# Reading a minibinder interface, mutation by mutation

The target was an L,D-TPase catalytic domain-containing protein from Verrucomicrobiota.

Target sequence: MQTSRTNIHISIRDQRLTLKDGEAPIRSYLVSTSRFGVGTEEGSMKTPTGRFRVAKKIGEGLPSDTVFQSRAPLQPGDPLPPTEDLVMSRILWLDGLDEHNANTRDRFIYIHGTKHEDKIGIPDSHGCVRMRNTDVVELFALVDEGVPVIIEE

Starting binder sequence: NLGKKEIYHFTYDQFEKYAKDKGIKDFLSLTVKEMKKLGKEFKKAFLNSKETAGFSDDQKKIVEKQIAAFVKGLAEDIQKKAEEDAKKKNQ

Nothing here was measured at the bench: all structures and effects on binding are a model's predictions.

## 1. E6W and G73L

Together, E6W and G73L were predicted to be harmful. In the starting binder, E6 on helix 1 lay against target Q69 and hydrogen-bonded to target S70, while G73 on helix 3 grazed target K46. The variant could not be placed reliably on the target. Lost hydrogen bonds or added bulk could have been responsible, and neither mutation could be blamed individually.

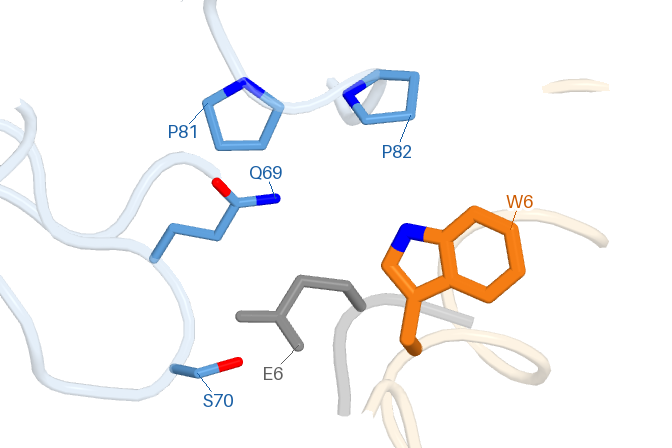
E6W beside target Q69, S70, P81 and P82, with the old side chain in gray, the new one in orange and target residues in blue. The close-ups each come from a single predicted structure, whose polar contacts are dashed; the text follows the consensus of the predictions, so the two can differ.

## 2. E6S

The calculation disfavored E6S. Serine can form hydrogen bonds, but it is uncharged and much shorter than glutamate, so it may have fallen short of target S70. The binding geometry was too uncertain to confirm this.

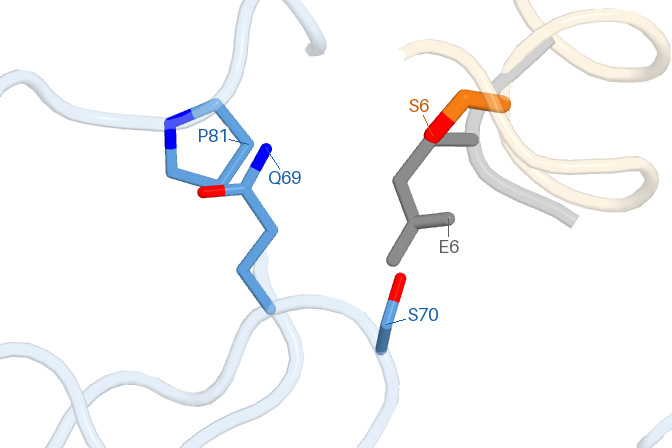
E6S with target Q69, S70 and P81.

## 3. A69H

With A69H, the modelled interface deteriorated. The alanine on helix 3 had rested against target G43, and the variant had no dependable docking position. Glycine lets a partner approach its backbone closely, so there may have been little room for a histidine ring.

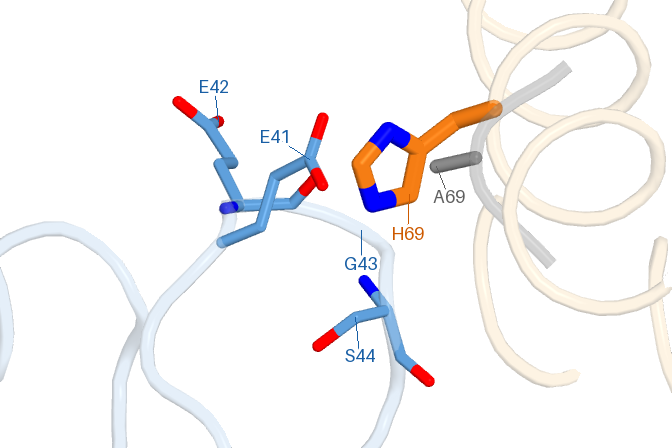
A69H with target E41, E42, G43 and S44.

## 4. Q66E and D77L

The helix 3 pair Q66E and D77L was disfavored by the calculation. Binder Q66 had touched target G43, and binder D77 had formed a salt bridge with target K46. Leucine cannot keep that charge pairing, a plausible cost, but the variant's placement was uncertain and the two effects could not be separated.

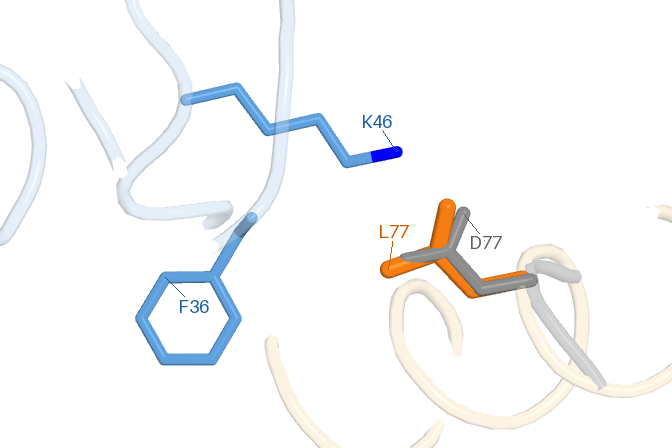
D77L with target F36 and K46, the variant laid onto the earlier design's pose.

## 5. K4R and E16F

Combining K4R with E16F on helix 1 was predicted to be harmful. Binder K4 had paired with target E42 and leaned on target F108, while binder E16 had paired with target R35. Arginine keeps the positive charge, whereas phenylalanine gives up the negative one. That made E16F the more obvious suspect, though no trustworthy complex emerged to support the idea.

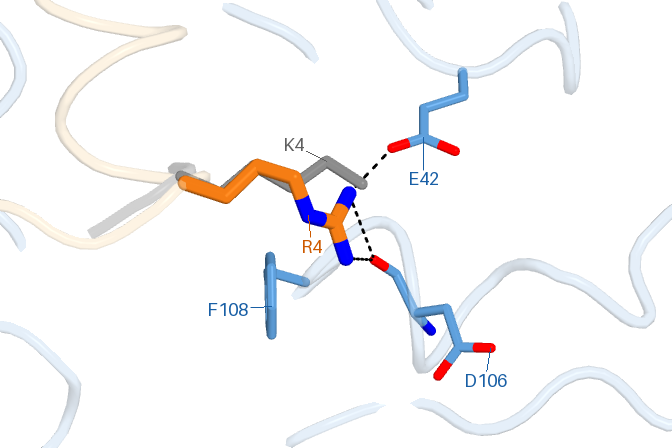
K4R with target E42, D106 and F108.

## 6. E6D

The modelled interface deteriorated with E6D, so the starting design remained the parent sequence. Aspartate keeps glutamate's charge on a side chain one carbon shorter. In this background, the binder may have relied on the longer reach to target Q69 and S70, but the model could not settle on a placement that would show what changed.

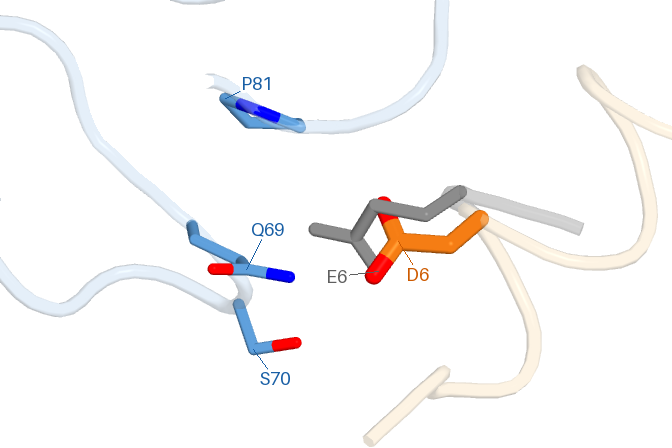
E6D with target Q69, S70 and P81.

## 7. K5E and F70H

K5E with F70H was strongly favored by the calculation, and both entered the parent sequence. On helix 1, K5 had lain against target F108 and Y110 and hydrogen-bonded to the F108 backbone. E5 kept both aromatic neighbors, exchanged that bond for one to Y110, and added a salt bridge with target R71. An acid plausibly suited the nearby arginine better than another positive charge did.

On helix 3, F70 had only brushed target G43 and M45, whereas H70 settled against target F36 and M45. Elsewhere, binder K4 gained a hydrogen bond to the backbone of target D106, binder F27 reached target F36, and binder A69 met target E41, although binder H9 lost its hydrogen bond to target D85. Both mutated sites looked better matched, but neither could claim the gain alone.

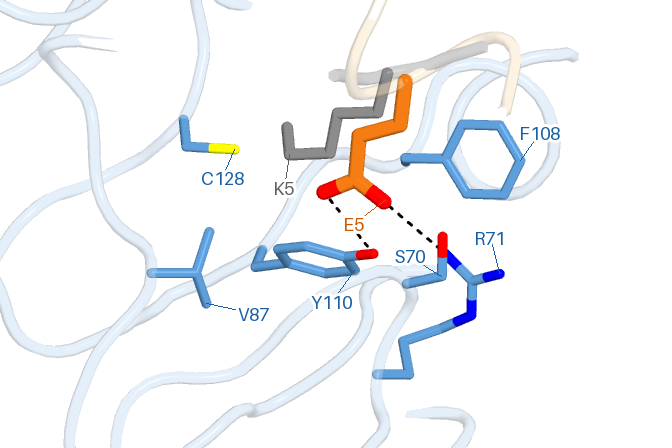
K5E with surrounding target residues, including R71, F108 and Y110.

## 8. E5V and Y8L

Making E5V and Y8L together was predicted to be very harmful. Binder V5 still touched target F108 but lost the salt bridge to R71 and the contact with Y110. Binder Y8, a turn further along helix 1, had hydrogen-bonded to target E42 and lain across E42 and G43, while L8 found no lasting partner. The hydrogen bonds from binder K4 and Q66 to the target backbone also disappeared. Hydrophobic side chains apparently could not replace the polar groups at one or both sites.

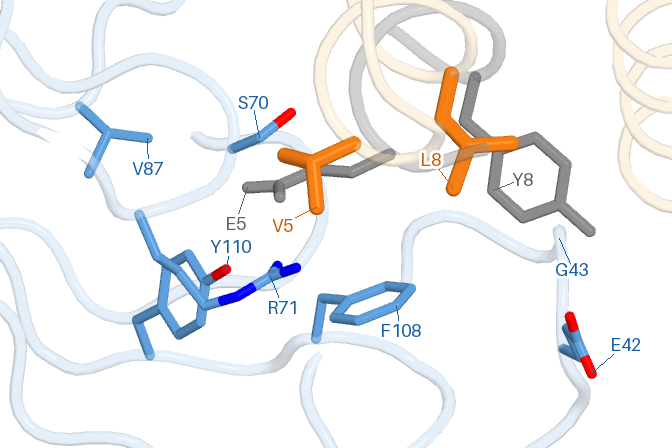
E5V and Y8L with target residues including E42, G43, R71, F108 and Y110.

## 9. Y12V

The modelled interface improved with Y12V, which was carried forward. On helix 1, valine touched the same target residues as tyrosine had: F36, M45 and H126. The differences lay around it. Binder Y8 reached target M45, binder H9 met target T83, and binder D13 gained a hydrogen bond to target H126, while binder A69 and L74 lost contact with target E41 and F36, respectively. The smaller side chain may have let helix 1 sit more snugly while still covering the hydrophobic patch.

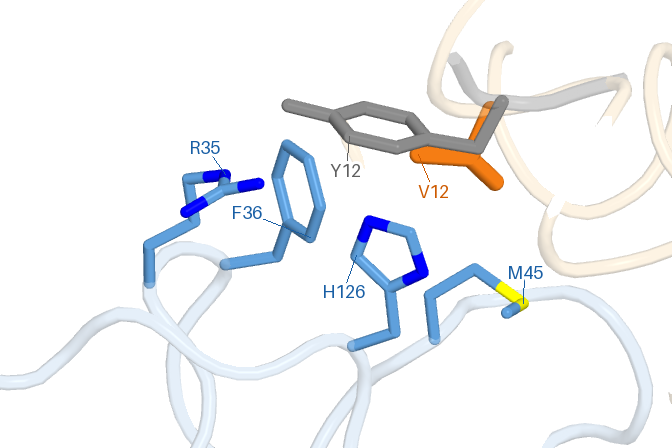
Y12V with target R35, F36, M45 and H126.

## 10. D77E

D77E was predicted to be harmless but offered no clear gain, so the parent sequence kept D77. The longer acid preserved the salt bridge with target K46 and also lay against that lysine, which picked up a hydrogen bond to the backbone of binder G73. Binder Q66 lost contact with target M45. Charge seemed to matter more than length here.

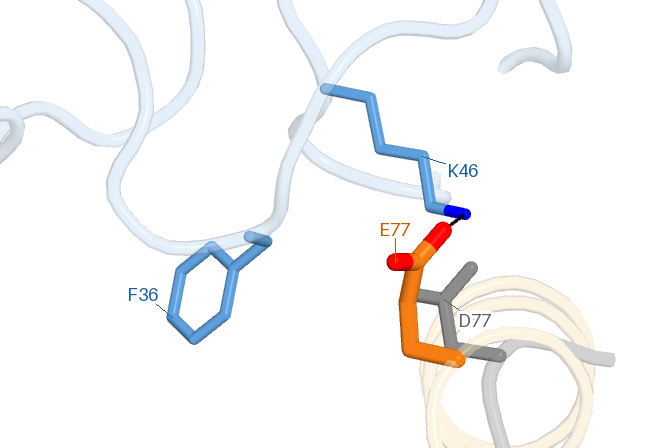
D77E with target F36 and K46.

## 11. K4E

The charge reversal K4E was disfavored by the calculation. It replaced the salt bridge to target E42 with two neighboring negative charges and gave up contact with target F108. Binder Y8 also lost its packing against target E42, G43 and M45, suggesting that repulsion disturbed the fit along this loop.

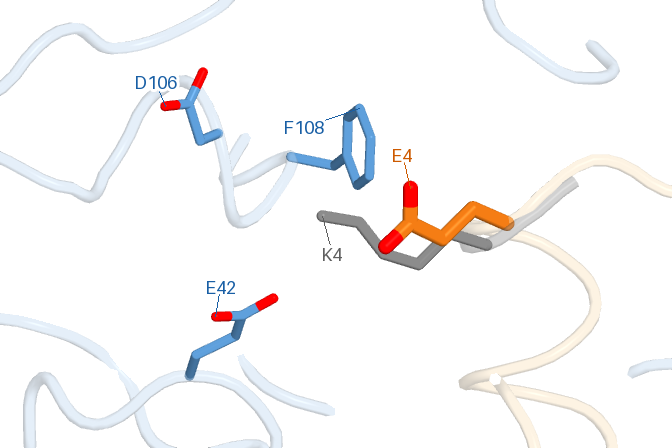
K4E with target E42, D106 and F108.

## 12. H9M

H9M was predicted to be harmful. From helix 1, methionine touched target T83, D85 and H126 just as histidine had, but the hydrogen bond to H126 was gone. Binder Y8 and E16 lost some packing as well. Simply filling the space was apparently not enough among these polar residues.

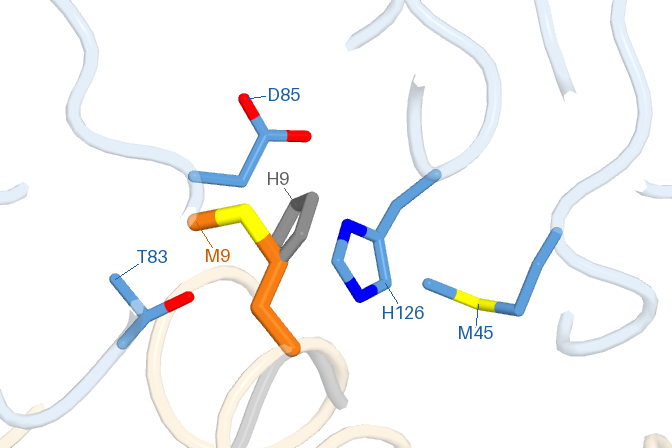
H9M with target M45, T83, D85 and H126.

## 13. K4Q and D13E

With K4Q and D13E, the modelled interface deteriorated sharply. Binder Q4 stayed against target F108 but had no salt bridge to E42. Further along helix 1, E13 kept the hydrogen bonds to target T83 and the E84 backbone and added one to the D85 backbone, yet it now merely touched H126 instead of hydrogen-bonding to it. Binder H9 regained its bond to target D85, while binder Y8, H9 and V12 each lost some packing. The missing charge, the longer acid or both could have outweighed the new contacts.

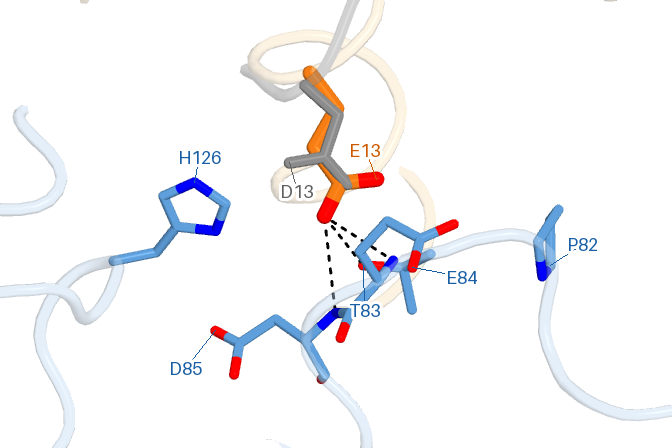
D13E with target P82, T83, E84, D85 and H126.

## 14. H9Y

The calculation disfavored H9Y. Tyrosine stayed against target T83 and H126 and reached M45, but it lost contact with D85 and made no hydrogen bond to H126. Methionine had lacked the same bond, which suggested that histidine's ring nitrogens were particularly well placed.

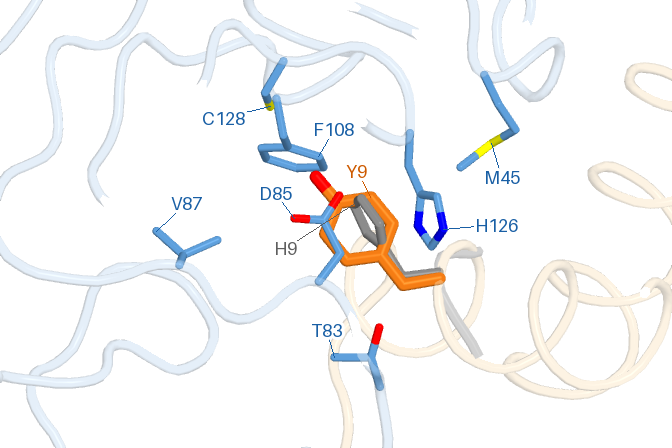
H9Y with target residues including M45, T83, D85 and H126.

## 15. G73S

G73S was predicted to be helpful and joined the parent sequence. Where glycine had only skimmed target K46, serine rested against target S44. Binder Q66 shifted its packing from target M45 to G43, and binder L74 returned to target F36. Against that, binder H9 left target T83, and binder K72 lost its salt bridge with target E41. A small side chain probably filled a gap, and replacing flexible glycine may also have steadied helix 3.

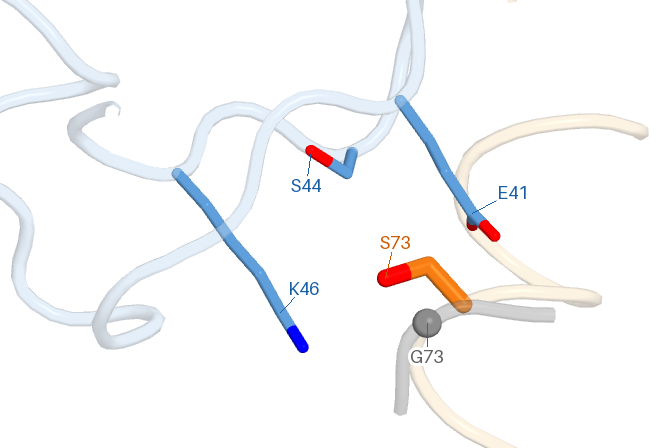
G73S with target E41, S44 and K46.

## 16. E6D

In the updated parent sequence, E6D was predicted to be harmless, though without a benefit it was not kept. Aspartate hydrogen-bonded to target Q69 and S70, giving up glutamate's packing and its bond to the S70 backbone. Binder Q66 and L74 also lost some packing. The same mutation had been disfavored in variant 6, so a better-anchored interface may have made the shorter acid tolerable.

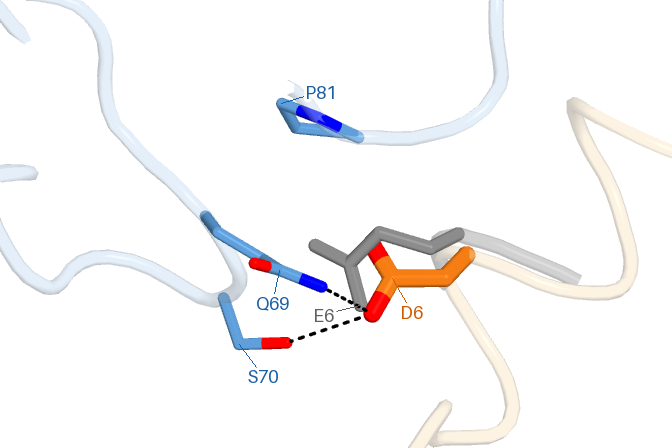
E6D beside target Q69, S70 and P81.

## What this target wants from a binder

The best design was variant 15, which carried K5E, Y12V, F70H and G73S. The calculation strongly favored it over the start, and its interface was predicted with confidence.

Final binder sequence: NLGKEEIYHFTVDQFEKYAKDKGIKDFLSLTVKEMKKLGKEFKKAFLNSKETAGFSDDQKKIVEKQIAAHVKSLAEDIQKKAEEDAKKKNQ

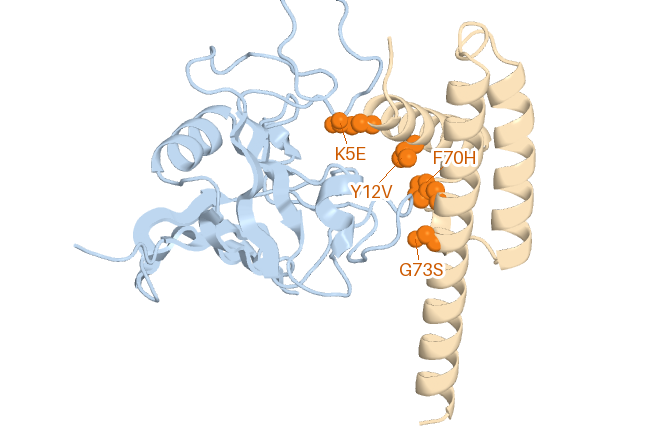
The whole final complex, with the target in pale blue, the binder in pale orange and side chains that differ from the start as orange spheres.

The predictions favored a binder that met this mostly loop-built surface with helices 1 and 3 and matched its charges locally. Binder K4 faced target E42, while binder E5, E16 and D77 faced target R71, R35 and K46, respectively. Hydrogen bonds linked binder E6 to target S70, binder Y8 to target E42, and binder H9 and D13 to target H126. Either acid served at binder position 77, and at position 6 once the rest of the interface had improved. Support for binder E5, Y8, D13, E16 and H70 came only from contacts and paired mutations.

Size appeared to matter too. Against target F36 and M45, the favored design placed a compact valine at position 12 and a histidine at 70. Against target G43 and S44, it used the small side chains of A69 and S73.

The predictions argued against an acid at binder position 4, serine at 6, methionine or tyrosine at 9, and a bulky histidine at 69. Less directly, the paired mutations warned against trading the binder's salt bridges and hydrogen bonds for hydrophobic side chains.